# Shaping a minibinder against a halobacterial potassium channel-like protein

Our starting design was a helical, 90-residue minibinder that sat with its first two helices against a potassium channel-like protein from Halobacteria. Every structure and binding effect you'll hear about was computed rather than measured.

The target sequence: MNSETVVIGGDGAVGEVLAGQLVGTSAAVVFLDEDERAVEHAAEAGADARVGDPSEAATLDREDIEEMGTAIVASQKDSHNLLVAQLLQLRRTERVIALVNDPKNVEAFTAAGIEPVSASTVLAGALDRQRRGAEIVETERSLGQETEEDTAKRHLEHEESTDDPKHERVRSDGAGVTCSAQRT

The starting binder: QSLLTRLFEEVLKELSEELDDFSISEQAEIIREFRELAREHFEEELEELEEEDDEDEEELEELREEMVELLREKIQEYKEFREEMRERNR

Folding the sequences together gives this model.
């Protein structure tokens, strides 16, 4: 069972929703949450859901967590996510991914060898893509196929609307964050 | 799973509420430093205990308590560092 994934939830719906989304995939998933209602919701979606306190060493032993290759810690409390993630690292889980709710904490998770997913960065990026999605599709549909090579010419012609006062998100690309996963 | 790993997890759980008083960055550093110190101070002795057919429960408990005190000392160092920084910023 080395390709299995455990999703650990708490305080909010991210873990429970993720567990439900993974049900229809090839990933074999166990969902663990101390909140019985979250477990019931994930089970109704078809997930293998179990009640337990992931900060207890006996819970991690009982649920065979260390036999799973990937763990995703997705509660609404960064301290809980950090604690549980580091417990999983001691159990030699091959990949530990953690939801990071306060973007100021991303470096701490990365420095600890945990793969962070910044909630605010991801949500902000998704909202911006929703706002811009019609723009991007419309540009590619109109003359988009050859404009891949002509982008410089169109760039020169579009200066009139670029000064709109846009609040630009810091690090909205996210690609730099994912490529910085250092291995020891 | 080694005794070191098991005791490390138990000790972190026991003191988790004290760790919650720190910023996430501080918690990550405290835990990393504790892990390094725990391996340095206890790994050989715990490996010897594992190799014996019967684990001496009293010795294991003594080592666990020593490990708890090691983490408490590390936590106290960070508390004192925070207090020093506050005085410097007055």
């Amino acid at each position: 069972m080395n390709s299995e994934t455990v999703v650990i939830g708490g305080d909010g719906a991210v873990g429970e929703v993720l567990a439900g989304q993974l049900v229809g995939t090839s990933a074999a998933v166990v969902f663990l949450d101390e909140d019985e209602r979250a477990v019931e919701h994930a089970a109704e979606a078809g997930a293998d859901a179990r009640v337990g306190d992931p900060s207890e060493a006996a819970t991690l032993d009982r649920e065979d967590i260390e036999e799973m290759g990937t763990a995703i810690v997705a509660s609404q409390k960064d301290s809980h996510n950090l604690l549980v993630a580091q417990l999983l690292q001691l159990r030699r889980t091959e990949r530990v991914i953690a939801l990071v709710n306060d973007p100021k904490n991303v470096e701490a998770f990365t420095a600890a060898g945990i793969e962070p997913v910044s909630a605010s960065t991801v949500l902000a990026g998704a909202l911006d893509r929703q706002r811009r999605g019609a723009e991007i599709v419309e540009t590619e549909r109109s003359l988009g196929q050859e404009t891949e090579e002509d982008t410089a010419k169109r760039h020169l012609e579009h200066e009139e609307s670029t000064d709109d006062p846009k609040h630009e998100r810091v690090r909205s690309d996210g690609a730099g964050v994912t490529c910085s996963a250092q291995r020891t | 799973q080694s005794l070191l790993t098991r005791l490390f997890e138990e000790v972190l759980k026991e003191l988790s509420e004290e760790l919650d008083d720190f910023s996430i960055s501080e918690q990550a550093e405290i835990i990393r430093e504790f892990r390094e110190l725990a391996r340095e101070h206890f790994e050989e002795e715990l490996e010897e205990l594992e190799e014996e057919d019967d684990e001496d429960e009293e010795e294991l408990e003594e080592l666990r308590e020593e490990m708890v005190e090691l983490l408490r000392e590390k936590i106290q160092e960070y508390k004192e560092f925070r207090e020093e920084m506050r005085e410097r910023n007055r």

On the binder's first helix, T5 and F8 rested on target L90, E9 reached target L87 and R91, and K13 met target S55 and E56. On its second helix, I24 lay against target D78, S79, N105 and F109, while A28, I31 and R35 met target L82, Q86 and L90, respectively. Each mutant was built from, and compared with, the best design so far, which I'll call the parent sequence.

## 1. R64K

We began on the binder's third helix, where R64 had no lasting contact with the target. On this prediction, R64K made binding about the same. Lysine kept the positive charge and was equally uninvolved, and the parent sequence stood.

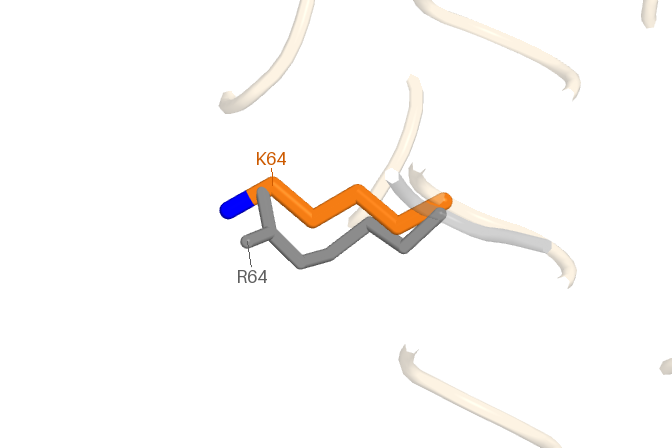
R64K, with no target residue near enough to draw; close-ups show the old side chain in gray, the new in orange and target residues in blue. In every panel, a dashed line is a polar contact in that particular model; the text follows the consensus of the predictions, so the two can differ.

## 2. E26S

E26, on the second helix, also sat clear of the target. When E26S went into the binder, predicted affinity held. Serine made no contact either, so the lost charge apparently mattered little, and the change was set aside.

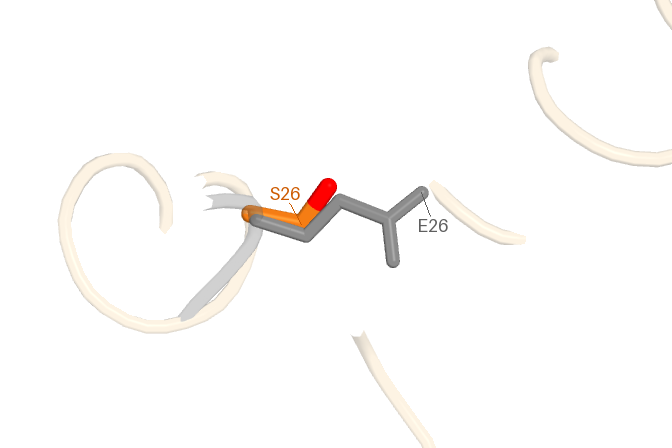
E26S, with no target residue in drawing range.

## 3. E47D

Further along that helix, E47 had no regular target partner. With E47D applied, computed binding stayed flat. The shorter acid found no partner either, and we kept glutamate.

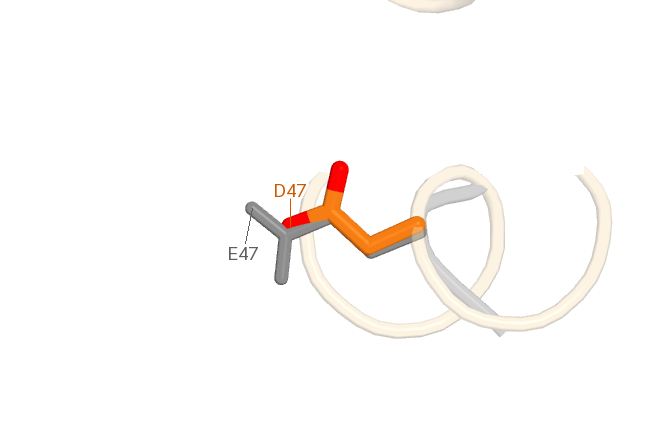
E47D, with the old binder laid onto the new pose and no target residue close enough to show.

## 4. S25K

S25, on the second helix, only grazed target A108. What S25K produced was essentially unaltered binding in the model. Lysine grazed the same alanine, which offers a charge nothing to pair with, so serine stayed.

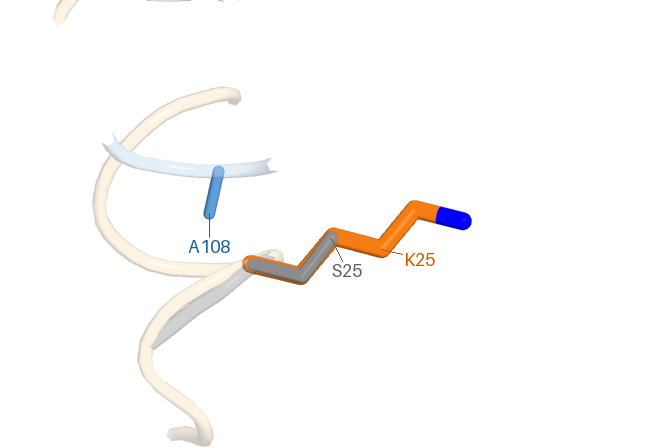
S25K beside target A108.

## 5. L12F and I24A

This mutant carried two changes. L12, on the first helix, brushed target L83 and L87, while I24 nestled against target D78, S79, N105 and F109. Together, L12F and I24A made predicted binding weaker.

The binder could no longer be placed reliably. Alanine may have left a gap, or phenylalanine may have crowded the leucines, but we couldn't separate the two. Neither was kept.

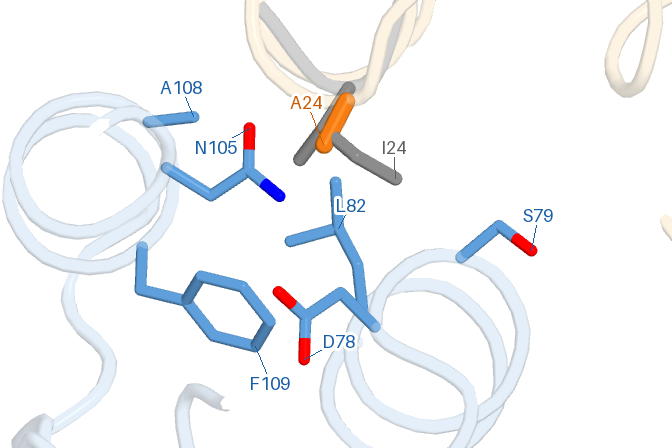
I24A among target D78, S79, L82, N105, A108 and F109.

## 6. E9Y

E9 leaned on target L87 and formed a salt bridge with target R91. When E9Y went in, modelled affinity held roughly level.

Tyrosine lay against target A57, L60 and L87, and hydrogen-bonded to R91 and the backbone of L87. Those contacts plausibly made up for the lost salt bridge, but with no net gain, glutamate remained.

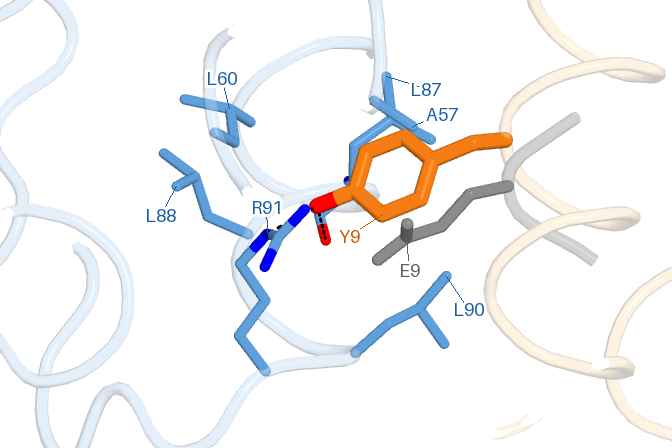
E9Y with target A57, L60, L87, L88, L90 and R91.

## 7. E59L

Back on the third helix, E59 made no consistent target contact. With E59L applied, expected binding stayed flat. Leucine found no target surface to bury itself against, and it was left behind.

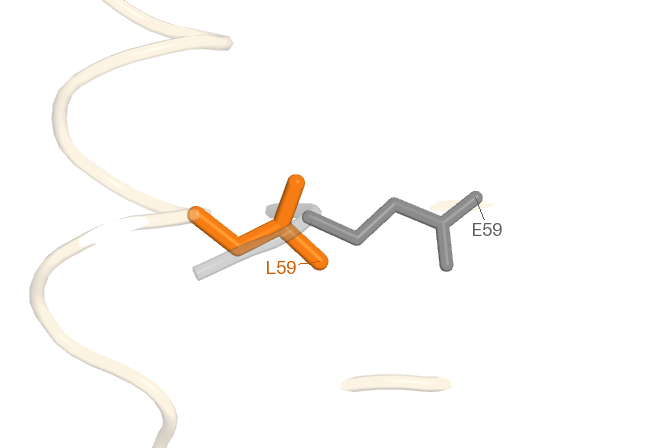
E59L, with no target residue nearby to draw.

## 8. T5V and I31V

T5 rested on target L90, and I31 on target Q86. What T5V and I31V produced together was tighter predicted binding.

V5 only skimmed L90, while V31 still met Q86, so the contacts didn't explain the gain. Swapping a hydroxyl for a methyl beside a leucine may have helped, as may trimming position 31, but neither was tested alone. Both entered the parent sequence.

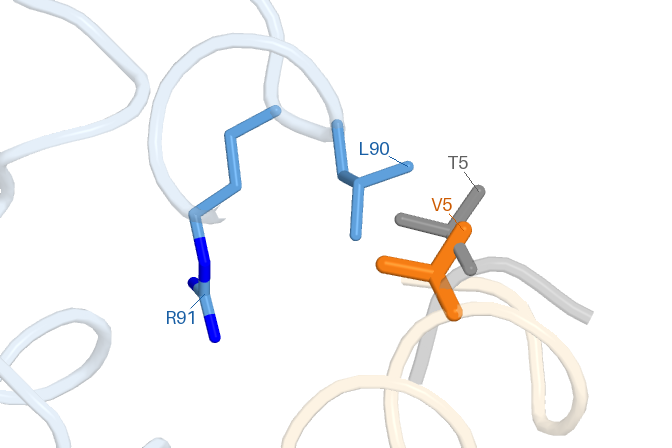
T5V near target L90 and R91.

## 9. E9F and Q27T

E9 still had its contact with target L87 and its salt bridge to R91, while Q27, on the second helix, lightly touched target S79 and L82. On this prediction, E9F with Q27T made binding much weaker.

No dependable bound arrangement emerged. Phenylalanine can form neither glutamate's salt bridge nor tyrosine's hydrogen bonds, which suggested that position 9 needed a polar tip. But Q27T could also have been responsible, and both were dropped.

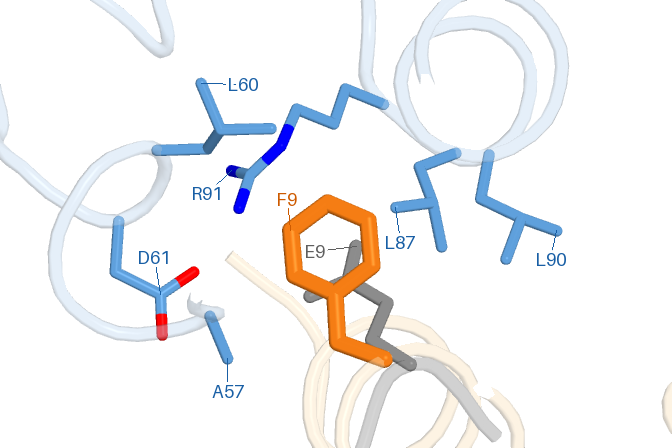
E9F with target A57, L60, D61, L87, L90 and R91.

## 10. I24Y

Here I24, lying against target D78, S79, N105 and F109, was changed alone. When I24Y went in, predicted affinity fell steeply.

The model lost confidence in where the binder sat. A long, rigid ring probably didn't fit the space that compact isoleucine filled, and isoleucine stayed.

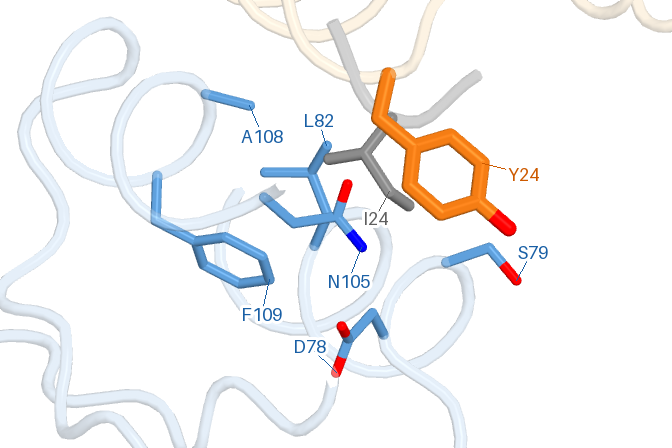
I24Y among target D78, S79, L82, N105, A108 and F109.

## 11. Q1Y

Q1, in the loop at the binder's very start, brushed target E66 and R91. With Q1Y applied, computed binding stayed about flat. Tyrosine kept no lasting contact, suggesting that glutamine's light touches had been worth little. The parent sequence stood.

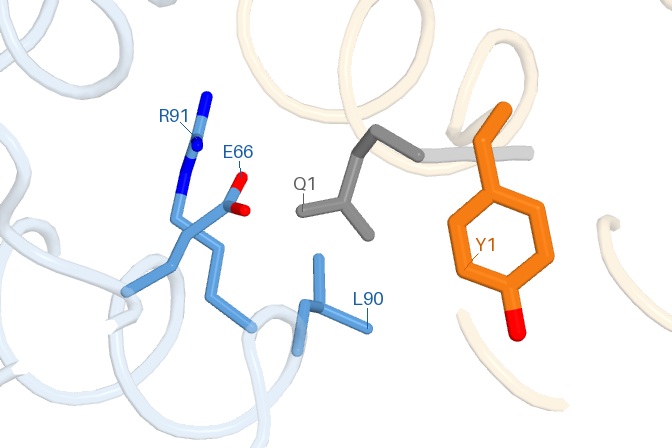
Q1Y near target E66, L90 and R91.

## 12. S16D

S16, on the first helix, just reached target L83. What S16D produced was practically unaltered binding in the prediction. Aspartate, an unlikely partner for leucine, lost that touch, while binder V5 settled onto target L90. These small shifts brought no advantage, so serine remained.

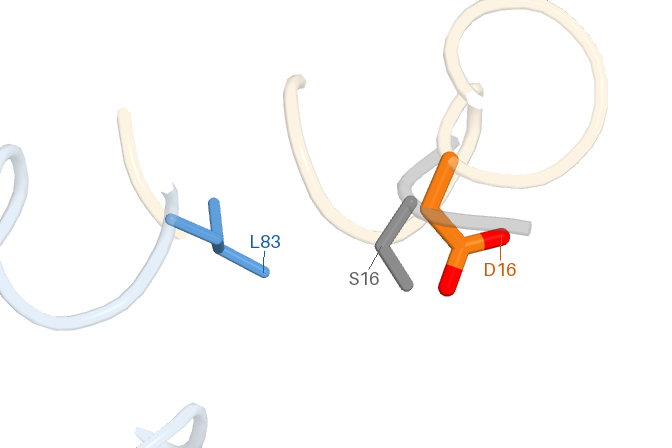
S16D beside target L83.

## 13. Q1P

We returned to Q1 and its glancing contacts with target E66 and R91. On this prediction, Q1P made binding stronger.

Proline sat against R91, and its rigid ring may have steadied the start of the first helix. The gain came even though binder R6 now lay near the like charge of target R91. P1 joined the parent sequence.

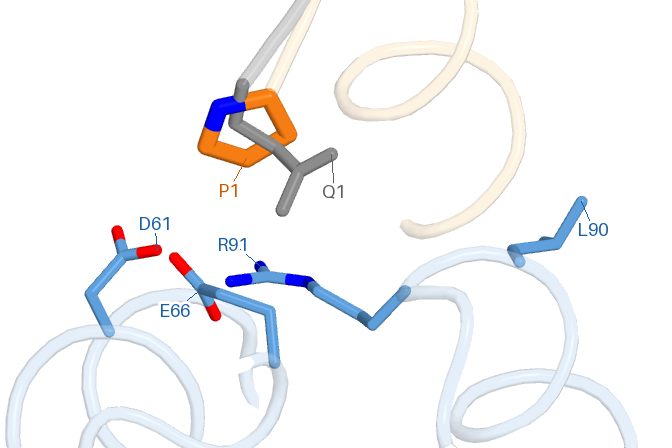
Q1P with target D61, E66, L90 and R91.

## 14. E9I and K13A

E9 met target L87 and paired with R91. One turn along, K13 formed salt bridges with target D53 and E56 and a hydrogen bond with S55. When E9I and K13A went in together, predicted affinity fell sharply.

The binder had no trustworthy placement. Stripping the charges from both positions likely removed important anchoring, though we couldn't apportion the loss. Both changes were discarded.

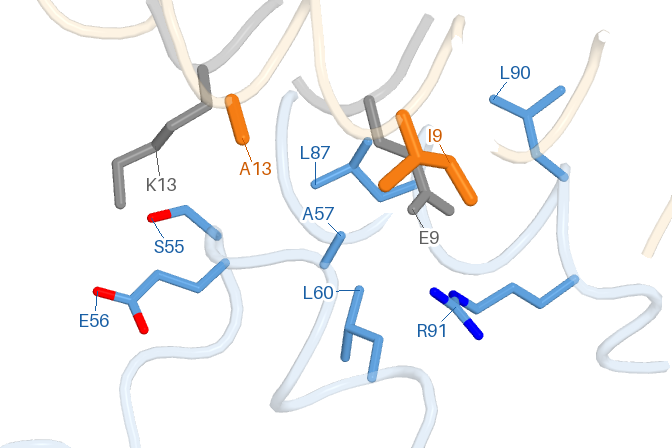
E9I and K13A with target S55, E56, A57, L60, L87, L90 and R91.

## 15. R88E

Binder R88, late in the third helix, had no persistent target contact. With R88E applied, modelled binding stayed flat. Glutamate was just as detached, which probably explained why reversing the charge did so little. We kept arginine.

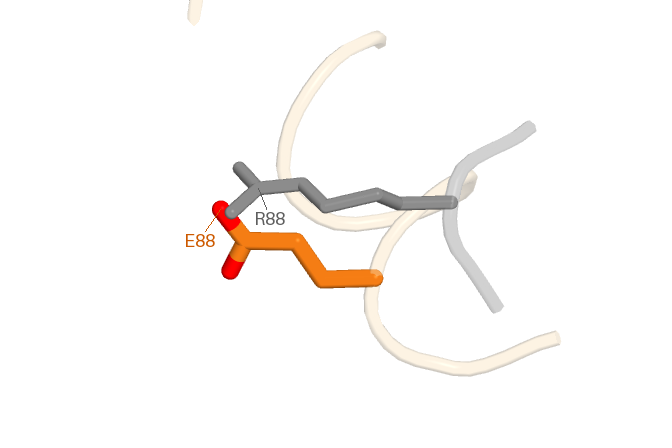
R88E, with no target residue close enough to appear.

## 16. F8W

F8, on the first helix, rested on target L90. What F8W produced was far weaker predicted binding.

Tryptophan still met L90, binder E9 picked up target A57, and binder R6 no longer sat near target R91. None of that accounted for such a loss, though the larger ring may have disturbed how the helix sat. The change was dropped.

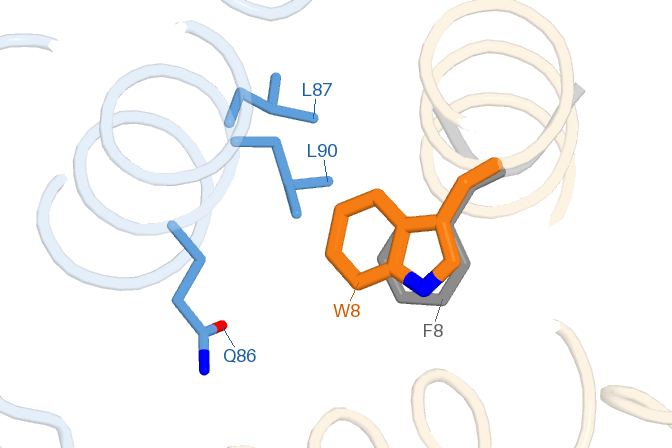
F8W with target Q86, L87 and L90.

## 17. P1F

P1 lay against target R91. On this prediction, P1F made binding weaker.

Phenylalanine only grazed target D61. Binder E9 gained target A57, and binder R6 left the vicinity of R91 but also lost a salt bridge with target D61. As with tyrosine, an aromatic ring seemed unable to seat this end as proline did, so proline stayed.

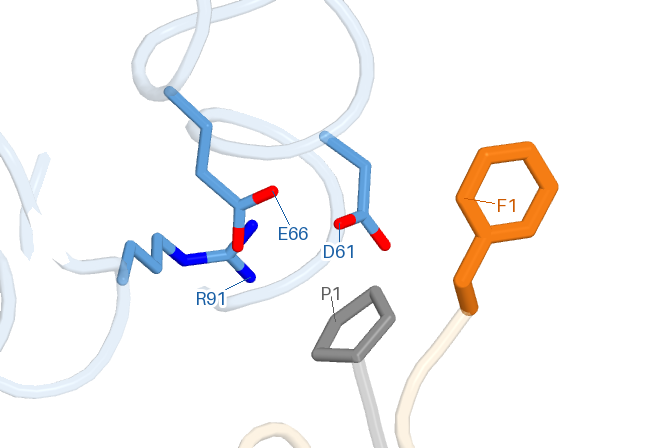
P1F near target D61, E66 and R91.

## 18. F8Q

We came back to F8, resting on target L90. When F8Q went into the binder, predicted affinity rose.

Glutamine kept the L90 contact, and binder L12 now pressed against target L87. Set beside tryptophan, this suggested that a slimmer, more flexible side chain let the helix settle better. The change was kept.

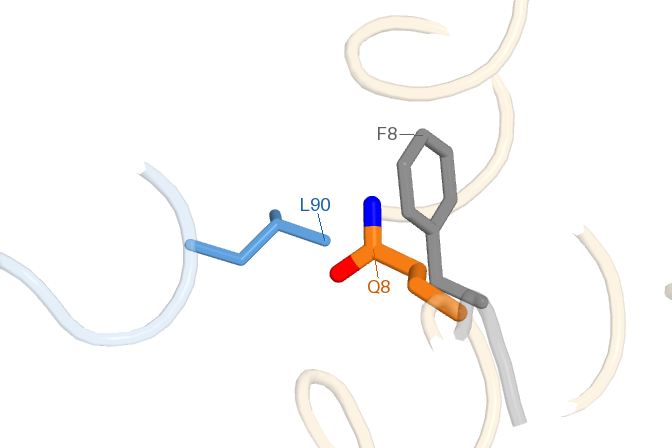
F8Q beside target L90.

## The design and its lessons

That last mutant was the best overall, carrying Q1P, T5V, F8Q and I31V. It had a confidently modelled interface and was predicted to bind far better than the start.

The final binder: PSLLVRLQEEVLKELSEELDDFSISEQAEIVREFRELAREHFEEELEELEEEDDEDEEELEELREEMVELLREKIQEYKEFREEMRERNR

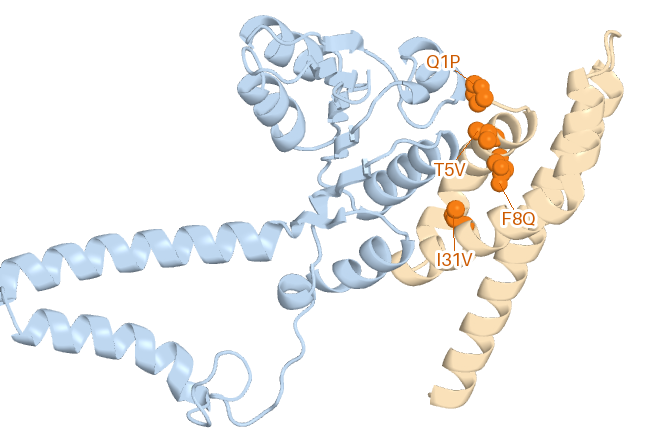
The whole final complex, with the target pale blue, the binder pale orange and the side chains that differ from the start as orange spheres.

So what did this target want? The predictions favored compact or flexible side chains along its leucine-rich helix: binder V5, Q8 and R35 on target L90, L12 on L87, A28 on L82 and V31 on Q86, with the two valines supported only as a pair. They also favored proline at position 1 against target R91, and isoleucine at 24 against target D78, S79, N105 and F109.

Around that packing, the favored design had matching polar partners: binder E9 with target R91, and K13 with target D53 and S55. Binder R6 also paired with target D61 and D20 with S79, though neither was varied. At position 9, a hydrogen-bonding tyrosine did about as well as glutamate.

The predictions argued against tryptophan at 8, tyrosine at 24 and phenylalanine in place of P1. Less certainly, since these came in paired changes, they disfavored nonpolar residues at 9, alanine at 13 or 24, phenylalanine at 12 and threonine at 27. Changes away from the interface made little difference; what the predictions favored was a close fit on the contact face, with its polar partners preserved.